# Nanobody replacements at the interface with a clostridial mRNA interferase

Target, an mRNA interferase from Clostridia: MAGRIYRGDLYYVDLEPVVGSEQGGLRPALIIQNNIGNFYSPTVIVAALSGRIETKAKMPTHHLIKANGRLEDDSLVLLEQIRTVDKSRLHEFAGHLNESDMLDVDKCLAISIALDKLYSSR

Starting nanobody, numbered sequentially along the chain: QVQLQESGGGLVQPGGSLRLSCSASGSFSSLKSAGWYRQALGKQRELVANILRRGNTIYIDSVKGRFTISRDNAKNMVYLQMNSLKPEDTAVYFCNALIRGKSADEEDRHYWGQGTQVTVSS

The two are predicted to dock like this:
């Protein structure tokens, strides 16, 4: 495989198999694992992206990112849809989020896993 | 509701070719991506190839150079041309499509066909 995987990278990820309401199929996902893990572990932690643009409801665990040349549509990063996957599930690179986006992602993730008191008090 | 149906599977000798077709009963106008997964006996379903809305293609390494995915939006068809087939390509092949949700509050959904058997043996 070419290159290292970095936190903030987007990849098309094969999320099959799934059960029930789990986000499945081949879809873009955001790497949210720390870079020590990204380099040394056979697995990474991802948050799924959805093409549903929030128009009426605002979820505190969703962060909107804009389409780019590799990410075909504006997408919501779903920090409540996180999953550990083997690196072999990662396919086409789809971009890298800037620092501003990742700060917002961090806030959404903290809310999703009930770490927001720690994050907010700092 | 989209219904997908695969055809073109069969028995073939190593080195042979098959062309799989997937027809959709619904319109592809809302299609975000379409592709093929396969499941060999005793194994998990795995991605084979995918074609994105704008035409970019994704293949797993083991099929690159041998398989070609394409689609005909006017006919609501997705094709998988499989050349230089090997025994390890033996599996049930499933068509998959990611369809945009009907409204802003509906999640995108993956639809699956019933599968078509491909057997590569001498």
């Amino acid at each position: 495989m070419a290159g290292r995987i970095y936190r903030g990278d987007l990849y098309y990820v094969d999320l099959e198999p799934v059960v029930g309401s789990e986000q499945g199929g081949l879809r873009p996902a955001l790497i949210i694992q720390n870079n020590i893990g990204n380099f040394y572990s056979p697995t990474v932690i991802v948050a799924a992206l959805s093409g549903r643009i929030e128009t009426k409801a605002k979820m505190p665990t969703h962060h909107l990112i804009k389409a780019n040349g590799r990410l075909e549509d504006d997408s919501l990063v779903l920090l409540e849809q996180i999953r550990t996957v083997d690196k072999s599930r990662l396919h086409e690179f789809a971009g890298h989020l800037n620092e501003s986006d990742m700060l917002d992602v961090d806030k959404c993730l903290a809310i999703s896993i009930a770490l927001d008191k720690l994050y907010s008090s700092r | 509701q989209v219904q997908l149906q695969e055809s073109g599977g069969g028995l073939v000798q190593p080195g042979g070719s098959l062309r799989l077709s997937c027809s959709a009963s619904g319109s592809f106008s809302s299609l975000k991506s379409a592709g093929w997964y396969r499941q060999a006996l005793g194994k998990q379903r795995e991605l084979v190839a995918n074609i994105l809305r704008r035409g970019n293609t994704i293949y797993i390494d083991s099929v690159k150079g041998r398989f070609t995915i394409s689609r005909d939006n006017a006919k609501n068809m997705v094709y998988l041309q499989m050349n230089s087939l090997k025994p390890e390509d033996t599996a049930v092949y499933f068509c998959n499509a990611l369809i945009r949700g009907k409204s802003a509050d509906e999640e995108d959904r993956h639809y699956w066909g019933q599968g078509t058997q491909v057997t590569v043996s001498s």

None of these binders was made or assayed; all structures and effects on binding are predictions.

## CDR2 and the middle of CDR3

Under L52N, the first step, predicted affinity for the target fell sharply. The binder's Leu52, in CDR2, had rested against target Tyr12 and Glu72, whereas the variant could not be placed reliably on the target. A polar amide was probably a poor substitute for a hydrophobic side chain beside the tyrosine ring. The starting sequence remained the working design.

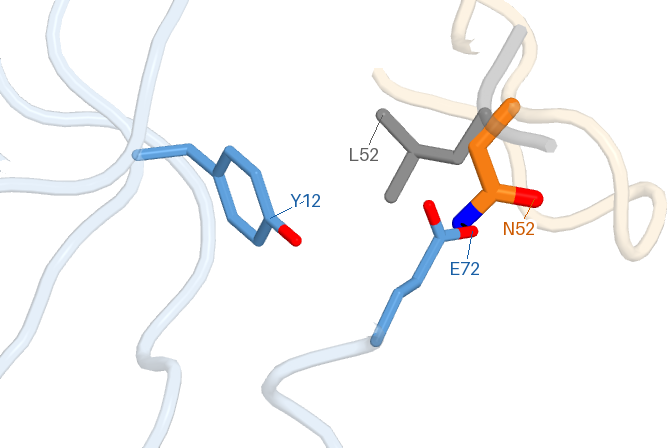
L52N, with the old side chain in gray, the new one in orange, and target Tyr12 and Glu72 in blue. Dashes in these pictures mark polar contacts in a single prediction; the text follows the consensus of the predictions, so the two can differ.

The D105G change in step 2 was predicted to be neutral for binding. Asp105, in the binder's CDR3, had only grazed target Lys56, and glycine made similarly faint contact with target Arg52 and Thr55. Binder His110 gained a hydrogen bond to target Arg27 without evident benefit, and the replacement was not kept.

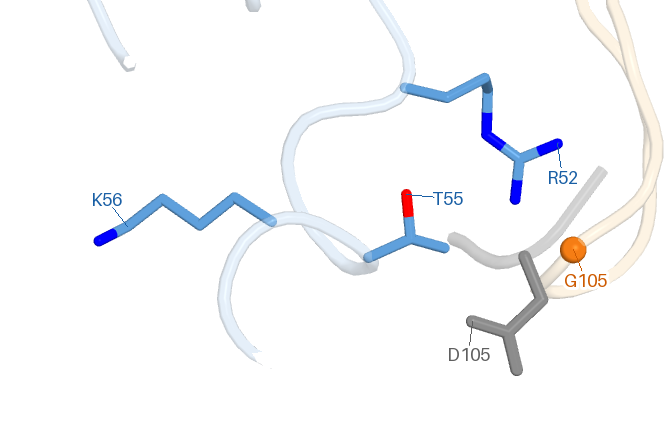
D105G with target Arg52, Thr55 and Lys56.

If D105S were made, step 3 predicted, binding would probably be untouched. Serine formed no lasting contact with the target. Together with the glycine result, this suggested that the acid contributed little, although Asp105 stayed in the binder.

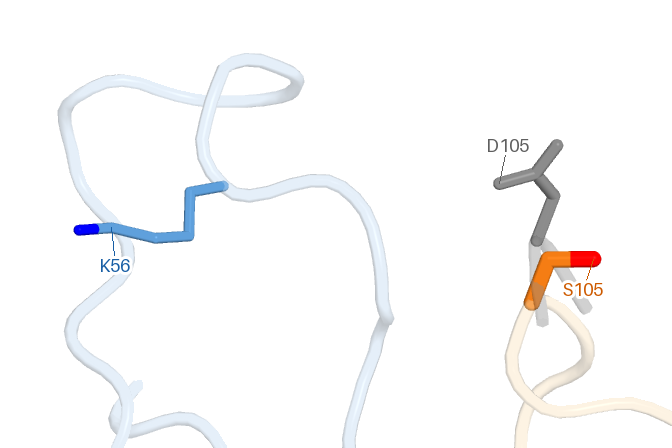
D105S with target Lys56.

With L52K+D108Q in place in step 4, modelled binding was weaker than for the working design. The pair removed the leucine beside target Tyr12 and a CDR3 aspartate that had lain against target Arg52. No dependable arrangement of the complex emerged, and the loss could not be assigned to either replacement. Both were dropped.

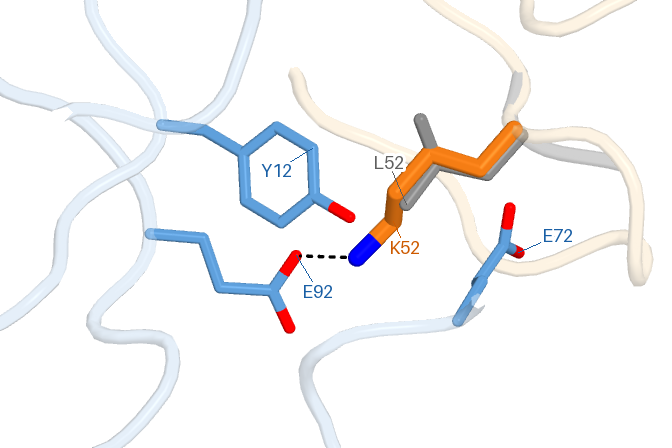
L52K with target Tyr12, Glu72 and Glu92.

Assuming the binder acquired E106N, as in step 5, the complex was expected to be as stable as before. Binder Glu106 had bonded to target Arg52 through its backbone, so its charge may have mattered little. Asparagine only brushed that arginine, while binder Glu107 gained a hydrogen bond to target Gln23. The working design was unchanged.

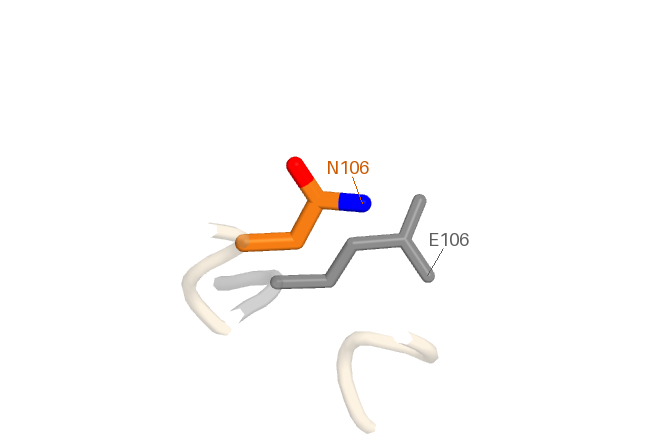
E106N, with no target residue near enough to be drawn.

Under L52H in step 6, computed affinity dropped steeply, and the replacement was discarded. The leucine's contacts with target Tyr12 and Glu72 again gave way to an uncertain placement of the binder. Histidine offered a ring, but like asparagine and lysine it was polar, consistent with a preference for a nonpolar side chain here.

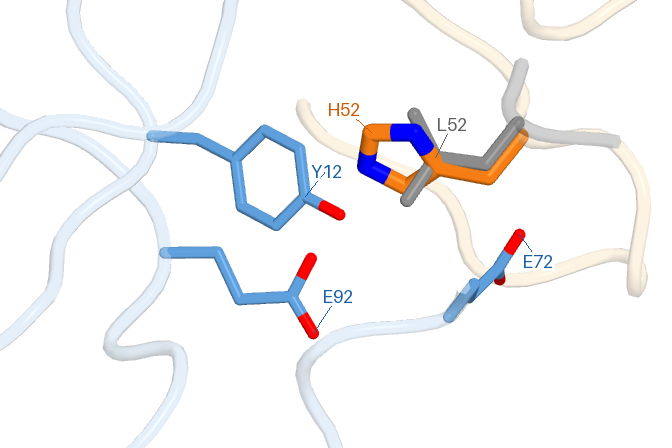
L52H with target Tyr12, Glu72 and Glu92.

The R53I+I58E change in step 7 was predicted to hurt binding badly and was rejected. In the binder's CDR2, Arg53 had formed a salt bridge with target Asp73 and hydrogen bonds with Glu72, while Ile58 had nestled against target Tyr12, Leu26, His91 and Glu92. The variant had no reliable binding geometry. Either losing the charge pair or putting an acid into a partly hydrophobic patch near Glu92 could have been responsible.

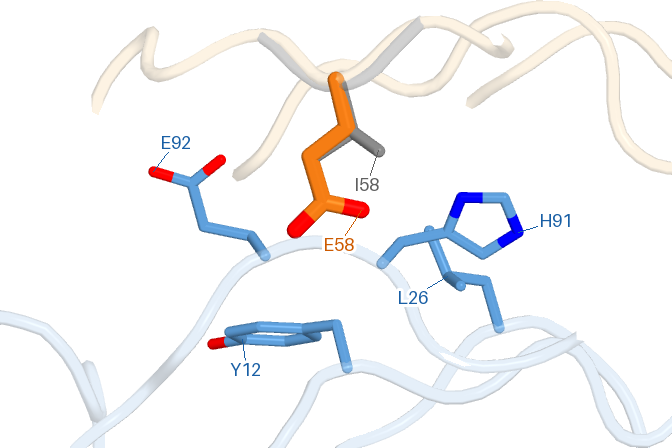
I58E, with the variant laid onto the earlier design's pose, beside target Tyr12, Leu26, His91 and Glu92.

## CDR3 and CDR2 around target Leu26 to Pro28

If R100W+A104S were made, according to step 8, binding would probably be improved. Arg100, in the binder's CDR3, had sat close to the like charge of target Arg52. Tryptophan removed that pairing and spread across target Arg27, Pro28, Leu49, Ser50, Gly51 and Asp73. Binder Ala104 had touched target Thr55, whereas serine lay against Glu54 and bonded to it through its own backbone. Binder Lys32 also gained contacts with target Tyr12 and Pro28. Relieved repulsion and a broad aromatic contact offered a plausible explanation, but neither replacement was tried alone. Both entered the working design.

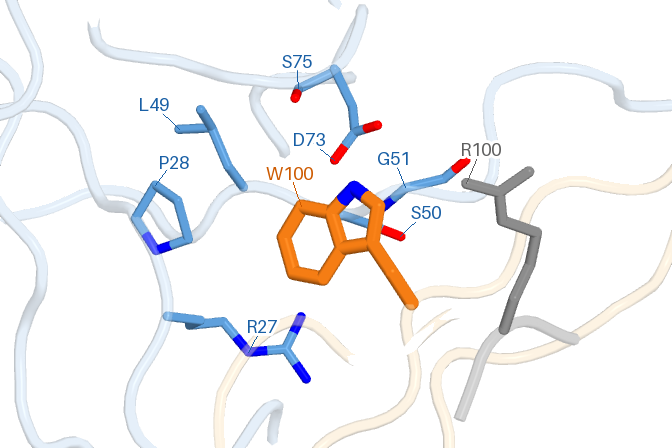
R100W with target Arg27, Pro28, Leu49, Ser50, Gly51, Asp73 and Ser75.

With L52N+R54N in place in step 9, predicted binding was weaker than for the new working design. Binder Leu52 had by then lain against target Tyr12 and Glu92; asparagine exchanged those contacts for a hydrogen bond to Glu72. Binder Asn54 touched Glu72 as arginine had, but without a positive charge. The result agreed with step 1, although the second replacement may have contributed. Neither was retained.

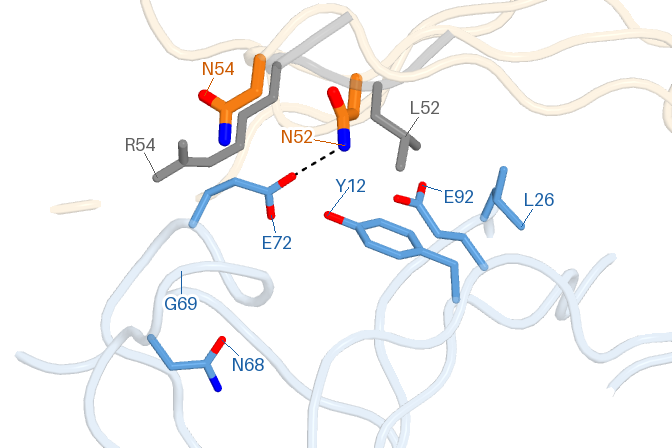
L52N+R54N with target Tyr12, Leu26, Glu72 and Glu92 among the residues drawn.

Assuming the binder acquired N50G in step 10, the complex was expected to be more stable. Asn50, in CDR2, had pressed against target Leu26, which glycine scarcely reached. Binder Ser33 and Leu52 made contact with Leu26 instead. Removing a polar amide may have let these neighbors close around the hydrophobic side chain. Gly50 was carried forward.

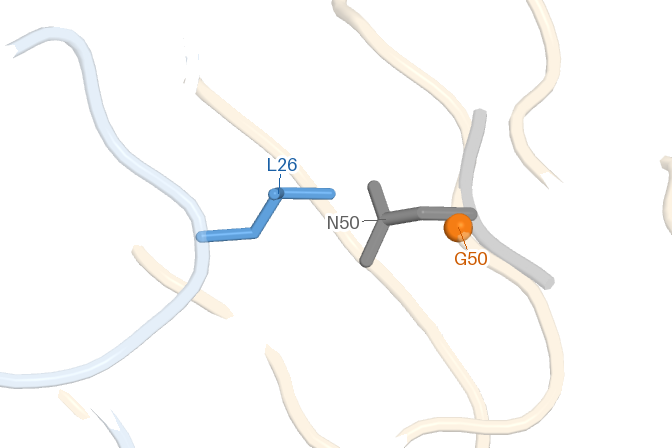
N50G with target Leu26.

## Polar contacts of CDR3 and CDR2

Under E107K+D108Y in step 11, predicted affinity went down. In the working design, binder Asp108 formed a salt bridge with target Arg27 and hydrogen bonds to Ser50 and the Gly51 backbone. Tyrosine stayed against the same residues and bonded to Ser50 through its backbone, but lost the charge pairing. Binder Glu107 had rested against target Arg52, while lysine only skimmed Ser50. Removing both acids probably suited this arginine-bearing surface poorly, and the pair was dropped.

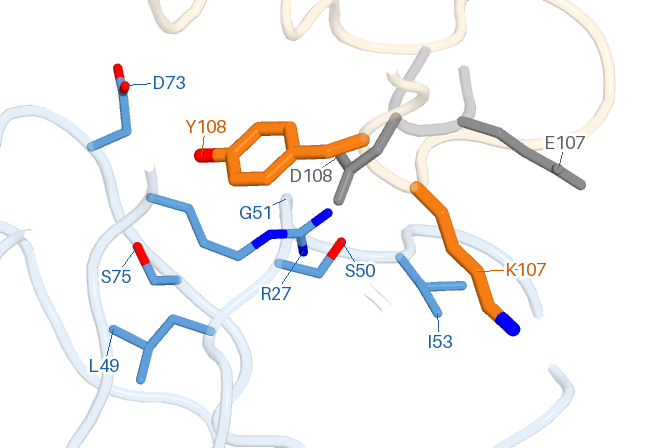
E107K+D108Y with target Arg27, Ser50 and Gly51 among the residues drawn.

The N56R change in step 12 was computed to hurt binding. Asn56, in the binder's CDR2, had hydrogen-bonded to target Glu92. Arginine made a salt bridge there and bonded to the target's Phe93 backbone, but also approached target Arg70. Binder Lys32 meanwhile lost its contacts with target Tyr12 and Glu72. Repulsion from Arg70 may have helped outweigh the new bridge, and Asn56 was retained.

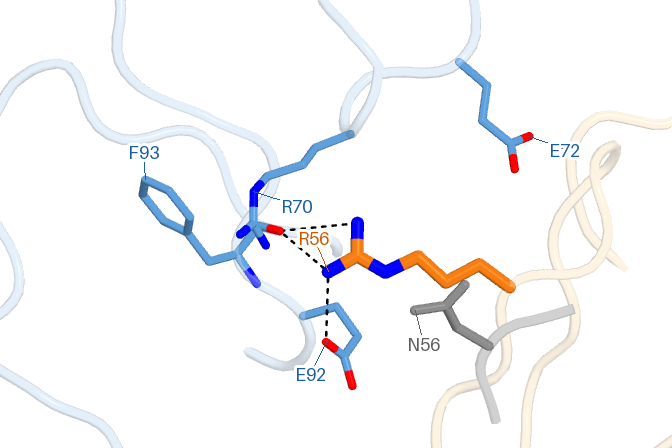
N56R with target Arg70, Glu72, Glu92 and Phe93.

If K102N+D108A were made, step 13 indicated, binding would probably be severely compromised. Neither lysine nor asparagine at binder position 102 held a persistent target contact. Ala108 lost the aspartate's salt bridge and hydrogen bonds and hardly reached target Arg27. That made D108A the likelier cause, though it was not isolated. Both replacements were discarded.

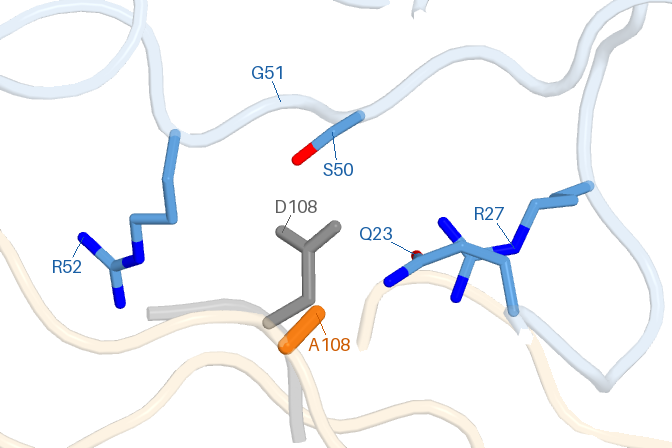
D108A with target Gln23, Arg27, Ser50, Gly51 and Arg52.

With D108R in place in step 14, modelled binding was far weaker than for the working design. The binder's new arginine abandoned target Arg27, Ser50 and Gly51 and lay against Ser21 instead. A long positive side chain presumably could not occupy a site suited to a short acid. This single replacement gave the most direct support for keeping Asp108.

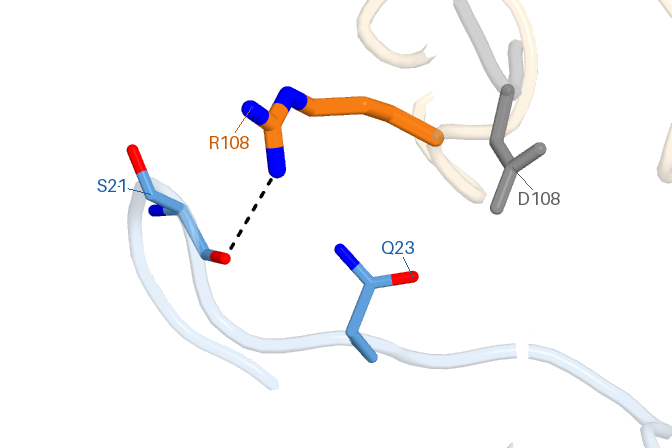
D108R, with the old binder laid onto the new pose, beside target Ser21 and Gln23.

## The base of CDR3, and CDR1

Assuming the binder acquired H110N in step 15, the complex was predicted to be more stable. Binder His110 had hydrogen-bonded to target Glu16 and lain against Gly24 and Gly25; asparagine kept only the hydrogen bond. Elsewhere, binder Arg54 gained a salt bridge with target Glu72, and Trp100 gained contact with Arg27. The local contacts did not explain the improvement, which may have come from these wider adjustments. Asn110 joined the working design.

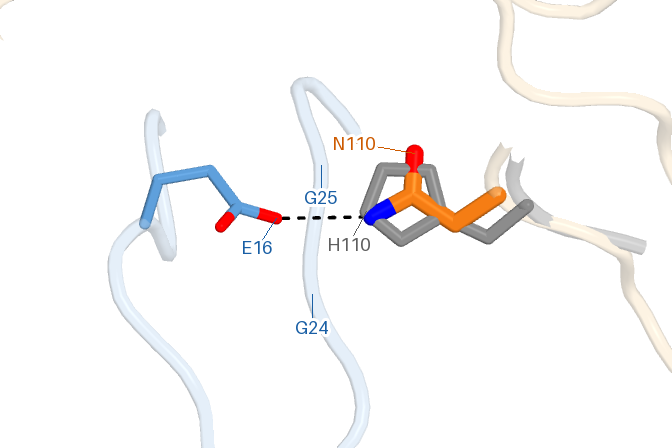
H110N with target Glu16, Gly24 and Gly25.

Under N110K in step 16, computed affinity held steady. The binder's lysine replaced the hydrogen bond to target Glu16 with a salt bridge, and binder Lys102 gained another with target Asp73. The cost of shedding water from charged groups may have offset these pairings. Asn110 stayed.

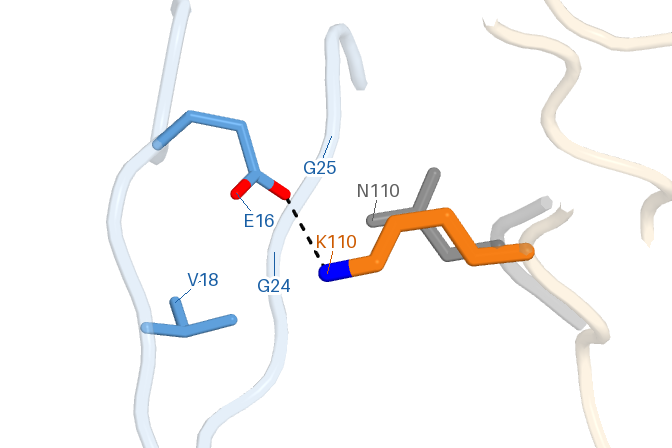
N110K with target Glu16, Val18, Gly24 and Gly25.

The K32Q change in step 17 was predicted to be neutral for binding. Lys32, in the binder's CDR1, had lain against target Tyr12 and Pro28 and formed salt bridges with Glu72 and Asp73. Glutamine lost the bridges but kept the other contacts and hydrogen-bonded to Tyr12, suggesting that the charge was dispensable. It was not adopted.

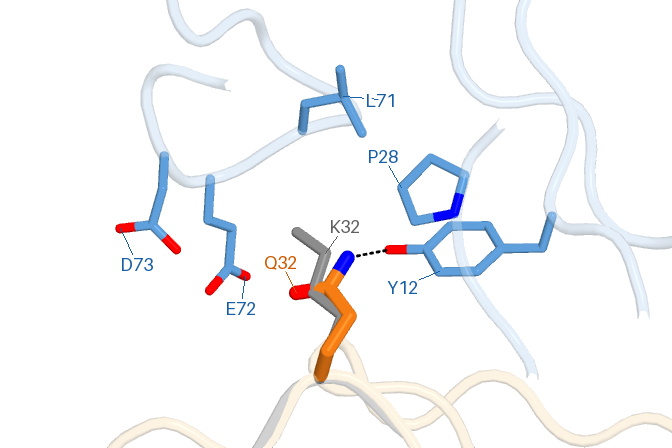
K32Q with target Tyr12, Pro28, Leu71, Glu72 and Asp73.

## The complete interface

The best design carried N50G+R100W+A104S+H110N. It was predicted to bind far better than the starting nanobody, and its interface was modelled with confidence.

Final sequence: QVQLQESGGGLVQPGGSLRLSCSASGSFSSLKSAGWYRQALGKQRELVAGILRRGNTIYIDSVKGRFTISRDNAKNMVYLQMNSLKPEDTAVYFCNALIWGKSSDEEDRNYWGQGTQVTVSS

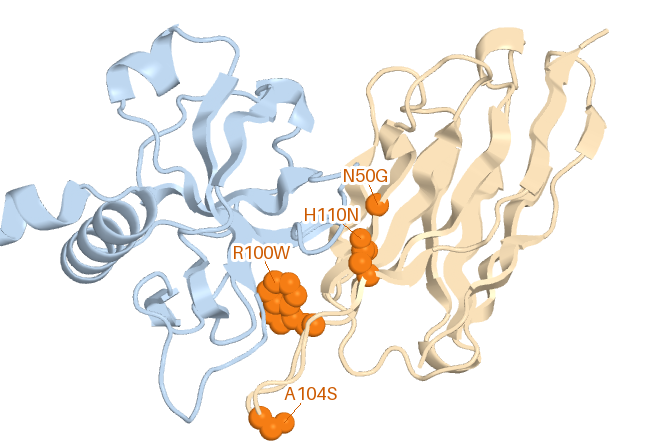
The whole final complex, with the target in pale blue, the binder in pale orange and the side chains that differ from the start as orange spheres.

In CDR3, the predictions favored a short acid at binder position 108, facing target Arg27, Ser50 and Gly51. They also favored tryptophan at 100, across target Pro28 and Leu49, though it was only assessed together with Ser104. Asparagine or lysine at 110 served equally beside target Glu16.

In CDR2, they favored leucine at binder position 52 against target Tyr12, glycine at 50 to leave room around target Leu26, and asparagine at 56 beside target Glu92. Paired replacements gave weaker support for keeping hydrophobic Ile58, Arg53 and Arg54 near the target's Glu72 and Asp73, and Glu107 near target Arg52. Binder positions 32, 105 and 106 tolerated the neutral residues tried.

The predictions argued against polar side chains at binder position 52, loss of the acid at 108, and positive charges placed near the target's arginines. A new salt bridge alone was no assurance of stronger predicted binding.